# Substitutions in a minibinder against the InsF transposase catalytic domain

The binder covers a mostly helical surface on the integrase catalytic domain of InsF, the transposase of *Escherichia coli* insertion sequence IS3fB. This surface mixes aromatic side chains with polar and charged ones, and the 84-residue binder meets it with two helices and an N-terminal loop.

Target sequence: YASGPNQKWAGDITYLRTDEGWLYLAVVIDLWSRAVIGWSMSPRMTAQLACDALQMALWRRKRPWNVIVHTDRGGQYCSADYQAQLKRHNLRGSMSAKGCCYDNACVESFFHSLKVECIHGEHFISREIMRATVFNYIECDYNRWRRHSWCGGLSPEQFENQNL

Starting binder sequence: SEKLPLTKKEYINYHRQLLKYAKGGLAALIYQYKEAKKGDSKKSKKKAKKTLNKIYFVKQMIKDLLKFGKETMAKDEKNEKEAQ

Modelled complex:
Amino acid sequence: YASGPNQKWAGDITYLRTDEGWLYLAVVIDLWSRAVIGWSMSPRMTAQLACDALQMALWRRKRPWNVIVHTDRGGQYCSADYQAQLKRHNLRGSMSAKGCCYDNACVESFFHSLKVECIHGEHFISREIMRATVFNYIECDYNRWRRHSWCGGLSPEQFENQNL
Amino acid sequence: SEKLPLTKKEYINYHRQLLKYAKGGLAALIYQYKEAKKGDSKKSKKKAKKTLNKIYFVKQMIKDLLKFGKETMAKDEKNEKEAQ
């Protein structure tokens, strides 16, 4: 769908259960390689959660120009703070219309994989343990080794390296 | 690689946050490695080796984050003489 890096990104937020309460996870995925390029975690679902994930993606990708950033119409993505970040960084926002959620499928697939492969069947006493688990999954497992049919059986890291 | 789209304060904040997460992830991996090393099974040995590879990866990530924030990584080679 995307022909190269940093053409289209997708972002979404999920929640993770711990004994201390919820931990919210926001991610940004490059639709070209399916790599998770930004993420943030917080006990509160706020605009700052979404902004922090977006800013990590910008930091990792060295502030590319004119990227389309697709999200749903959630309150965090409709916030003045989030919209100001898009404008400040010359990014173009795209939000799902009814019946048009194709671009979010990558993020939903990532959340499903995280929950099935890493969290299901485990007990998380604290948010700190959950944060470490999610970090290790994203950076050590998902981006480096998890194969995707969309990448021809390569991981996101392998797919990006092949196209350098 | 130095061109920053963020203000200096924002750059320092995101750099520090990512470093904090990486250190937490490393601590968890070290714990998992020590637990896997206690076992004698072939499964425990494979888990230990896989975990060790992740430790090296996160250590390199931390090193890269420190280098990106400061240019001090090239000085470790001289300290050998002072230890004698």

All structures and binding effects described here are computed predictions, not measurements. Each trial is compared with the template, the best design up to that point.

## Trial 1: S1T and K54E

Binder loop residue S1 has no steady target contact, while K54 in helix 2 lies against target C140 and forms a salt bridge with D141. With both substituted, predicted affinity falls sharply, and the template stands. T1 remains free, and E54 keeps C140 but loses the bridge. Repulsion from D141 is the likely cause, although the substitutions are not tested separately.

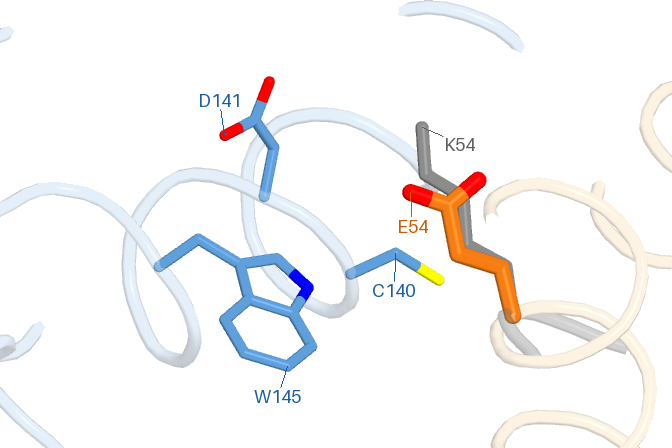
K54E beside target C140, D141 and W145, with the old side chain gray, the new one orange and target residues blue. Only one of the repeated predictions is pictured each time, with dashes for its possible hydrogen bonds; the discussion ignores those that don't recur across predictions.

## Trial 2: Y11F

Y11, in binder helix 1, rests against target W59. Predicted binding is essentially unchanged, so tyrosine stays. F11 makes the same contact, suggesting that the hydroxyl adds little.

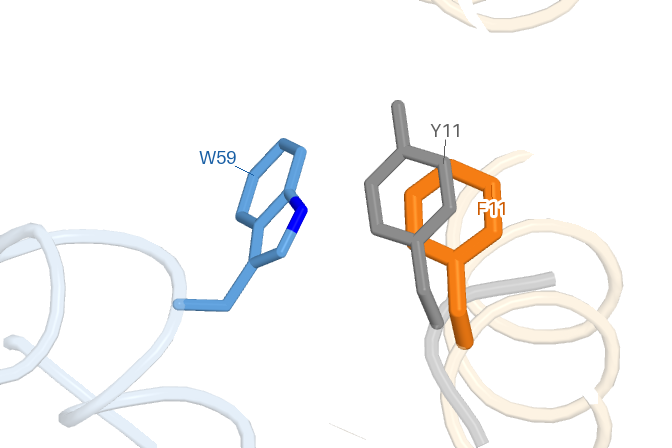
Y11F with target W59.

## Trial 3: A28L

Binder A28 in helix 1 only grazes target A132 and N136. The variant is predicted to bind better and becomes the template. L28 packs against target A132 and T133, probably filling space that alanine leaves empty.

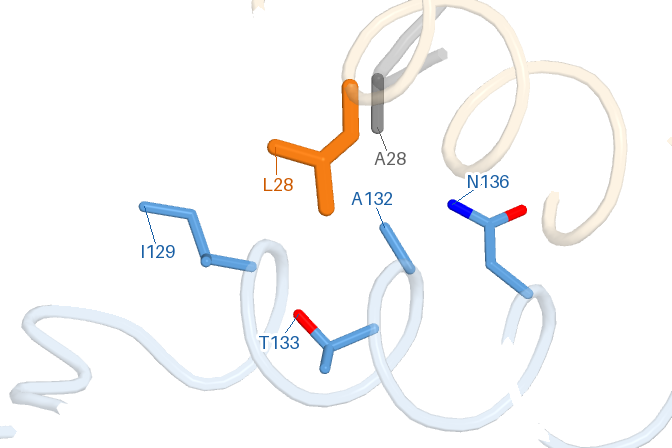
A28L among target I129, A132, T133 and N136.

## Trial 4: L29P and F57L

Binder L29 in helix 1 contacts target N136, and F57 in helix 2 lies across target E139, C140 and R144. The double variant is a far poorer predicted binder and is dropped. It cannot be placed reliably on the target, so its contacts are unknown. Proline, which lacks a backbone NH, may disrupt helix 1, but F57L could also contribute.

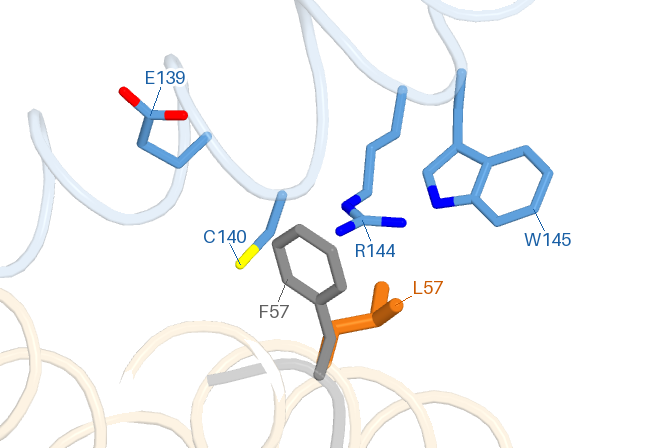
F57L with target E139, C140, R144 and W145.

## Trial 5: Y14M and F68E

Y14 in binder helix 1 sits against target M56 and W59, and F68 in helix 2 just brushes W59. Predicted affinity rises, and both substitutions enter the template. M14 keeps the same partners, while E68 packs against W59 and hydrogen-bonds to it. Binder P5 also gains target K62, and binder E10 gains target Q55 and Q85. A flexible methionine and an acceptor for the indole NH may each help, but their effects cannot be separated.

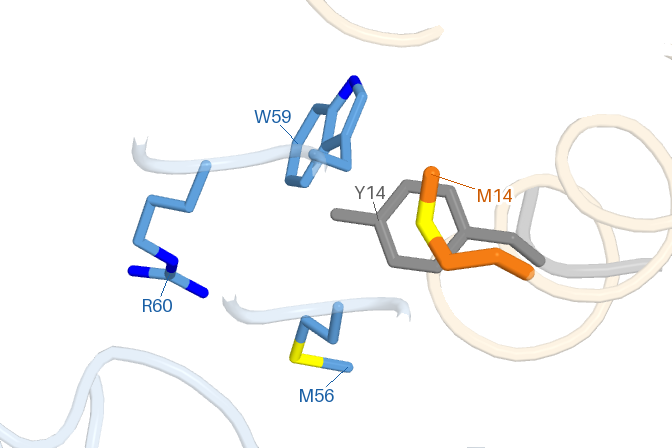
Y14M near target M56, W59 and R60.

## Trial 6: D76Y

Binder D76 in helix 2 makes no lasting target contact. Tyrosine here is expected to help and is carried forward. Y76 only skims target W59, but binder L4 and T72 now meet that ring as L18 and L65 leave it. The gain may reflect this repacking, since the direct contact explains little.

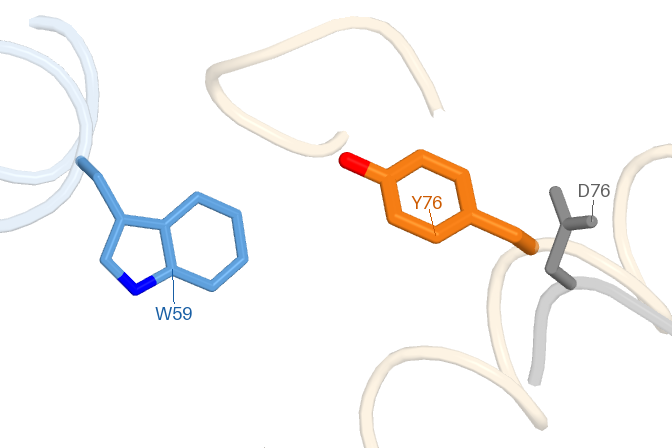
D76Y with target W59.

## Trial 7: T72K

T72 in binder helix 2 leans on target W59. Predicted affinity holds steady, and the template keeps threonine. K72 also touches W59, presumably through the hydrocarbon part of its side chain.

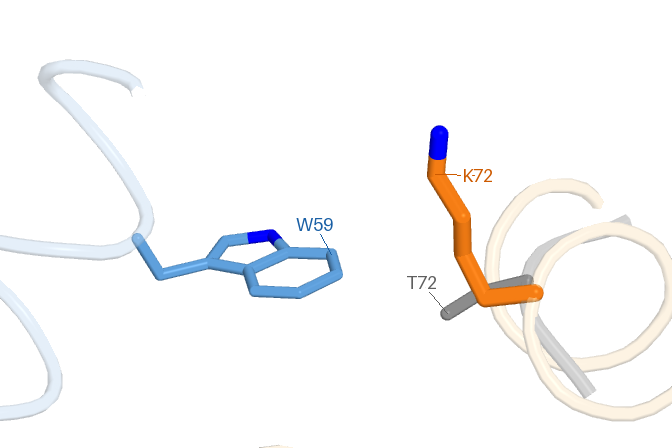
T72K beside target W59.

## Trial 8: Y11F and L28F

In binder helix 1, Y11 contacts target W59, and L28 contacts target A132 and T133. The variant is predicted to bind about as well as the template and is not adopted. F11 retains W59, while F28 covers target I129 and A132. Binder L4 loses W59, and binder K3 approaches the like-charged target R63. Position 28 seems to accept either large hydrophobic residue.

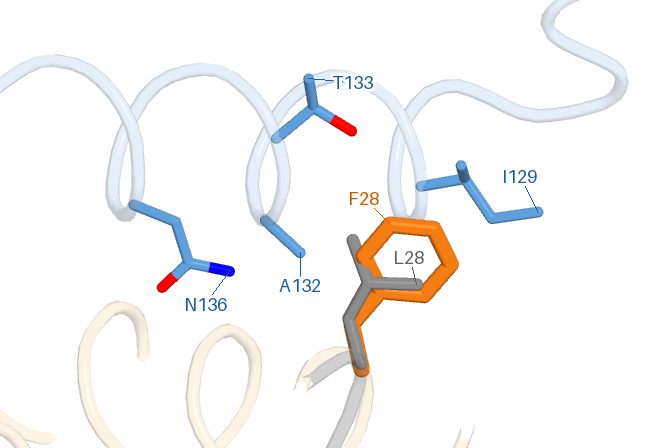
L28F among target I129, A132, T133 and N136.

## Trial 9: E10A and L29N

Binder E10 hydrogen-bonds to target Q55 and Q85 and forms a salt bridge with R88, while L29, also in helix 1, touches target N136. Predicted binding is much the same, and neither substitution is kept. A10 barely reaches Q55, N29 hydrogen-bonds to N136, and binder L4 loses target W59. Either the glutamate's bonds are worth little, or the new bond offsets their loss.

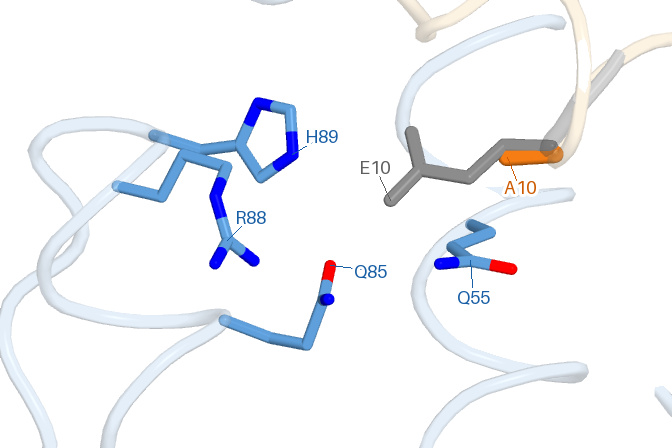
E10A with target Q55, Q85, R88 and H89.

## Trial 10: L18F

L18 in binder helix 1 abuts target W39. Phenylalanine is expected neither to help nor to hurt, so leucine remains. F18 reaches target M56 and F135 as well as W39, while binder M61 loses target E139. The larger ring may simply redistribute the packing.

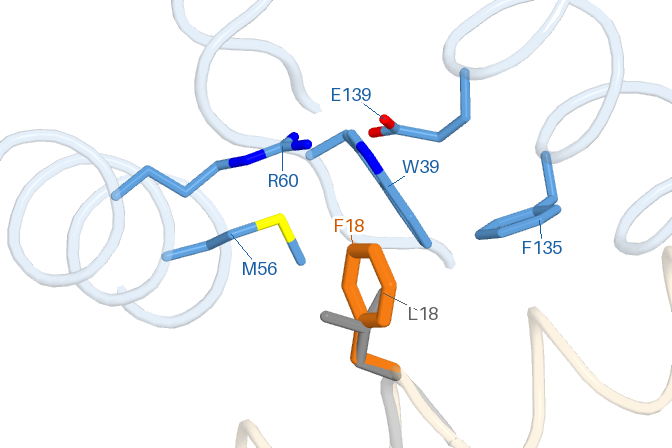
L18F among target W39, M56, R60, F135 and E139.

## Trial 11: F57E

Binder F57 in helix 2 rests on target C140 and R144. Predicted affinity hardly moves, leaving the template as it is. E57 lies along R144, forms a salt bridge with it and hydrogen-bonds to target W145, while binder M61 loses target F135. Polar interactions appear to compensate for the lost aromatic packing.

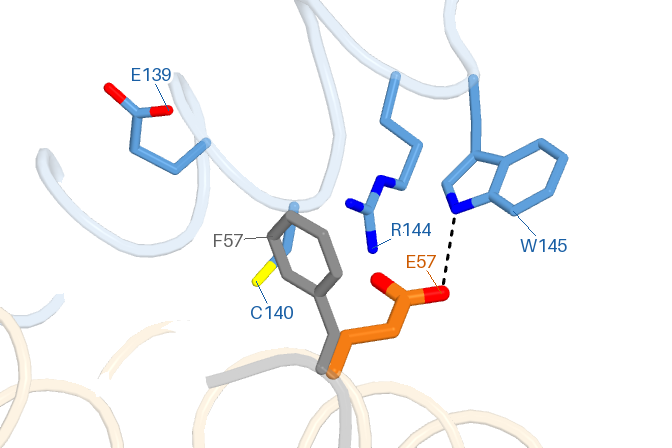
F57E near target E139, C140, R144 and W145.

## Trial 12: K54N

K54 in binder helix 2 touches target C140 and pairs its charge with D141. The variant is a comparable predicted binder, and lysine is retained. N54 keeps C140 and hydrogen-bonds to target D141, R144 and W145, while binder N53 gains a hydrogen bond to R144. The salt bridge thus seems replaceable, which points to the added negative charge as the problem in trial 1.

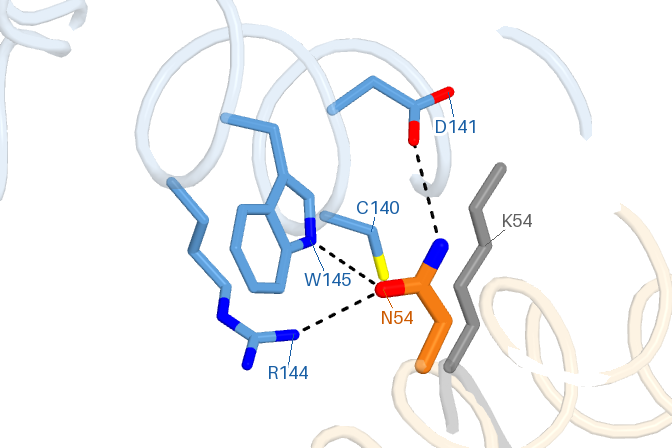
K54N with target C140, D141, R144 and W145.

## Trial 13: N13Y

Binder N13 in helix 1 makes only glancing contact with target D52. No clear change in predicted binding follows, and asparagine stays. Y13 is just as marginal, suggesting that this position lies at the rim of the interface.

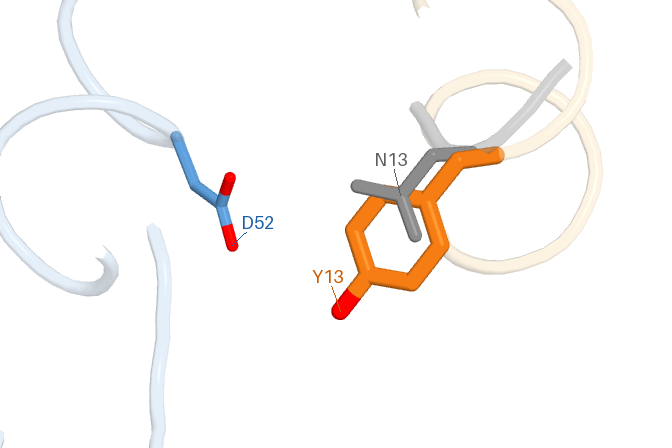
N13Y beside target D52.

## Trial 14: G24R

G24 in binder helix 1 scarcely meets target A132. Predicted affinity stays level, and the substitution is set aside. R24 forms a salt bridge with target E128, whose benefit may be cancelled by the cost of desolvating and ordering a long side chain.

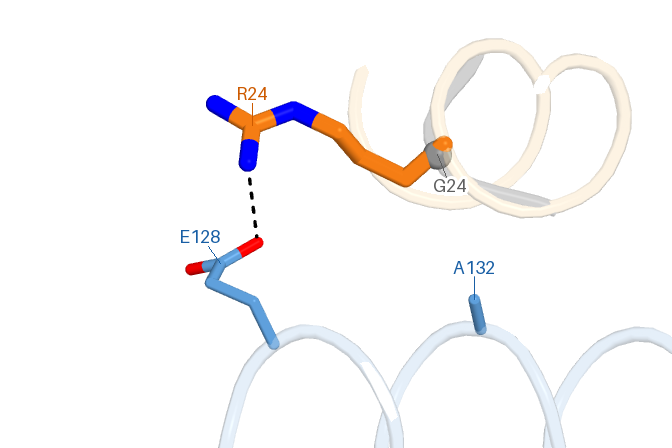
G24R near target E128 and A132.

## Trial 15: K45V and K63P

Neither K45 nor K63, both in binder helix 2, contacts the target consistently. Predicted binding is neither stronger nor weaker, and both lysines remain. The replacements also lack steady contacts, while binder L4 and M61 lose target W59 and E139, respectively. The contacts do not explain why this helix tolerates proline.

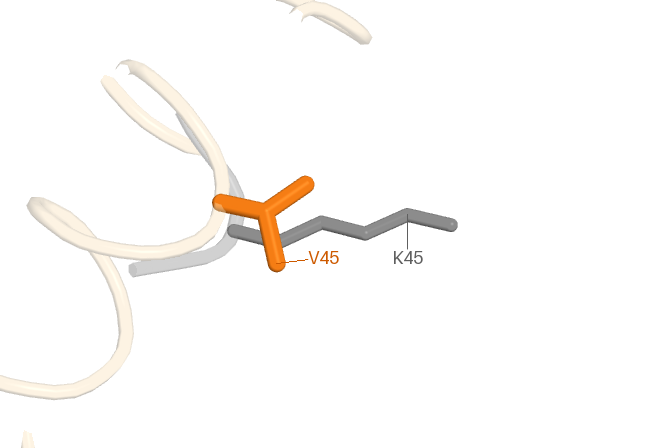
K45V, with no target residue close enough to be drawn.

## The design with Y14M, A28L, F68E and D76Y

The best design overall is the template from trial 6. Its predicted binding is far stronger than that of the starting design, and its interface is modelled with confidence.

Final binder sequence: SEKLPLTKKEYINMHRQLLKYAKGGLALLIYQYKEAKKGDSKKSKKKAKKTLNKIYFVKQMIKDLLKEGKETMAKYEKNEKEAQ

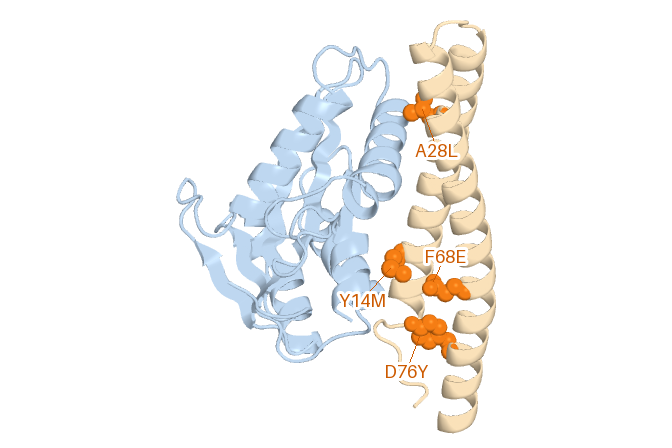
The final complex, with the target pale blue, the binder pale orange and side chains that differ from the start as orange spheres.

## What the predictions favor against this target

The predictions favor a binder that surrounds target W59, here with L4, P5, L6, Y11, M14, E68 and T72. They prefer methionine at 14 together with a hydrogen-bonding glutamate at 68, and tyrosine over aspartate at nearby 76.

Hydrophobic binder residues L18, Y21, A22, V58 and M61 cover the patch formed by target W39, M41 and F135, although only position 18 is varied. Binder position 28 favors leucine over alanine against target A132 and T133, with no evident benefit from a larger ring.

Near target D141 and R144, binder position 54 suits lysine or a neutral hydrogen-bonding side chain, and position 57 accepts phenylalanine or glutamate. An acid at 54 and proline at 29 are best avoided, though each warning rests on a paired substitution. Extra contacts alone, as with L18F or G24R, do not ensure higher predicted affinity.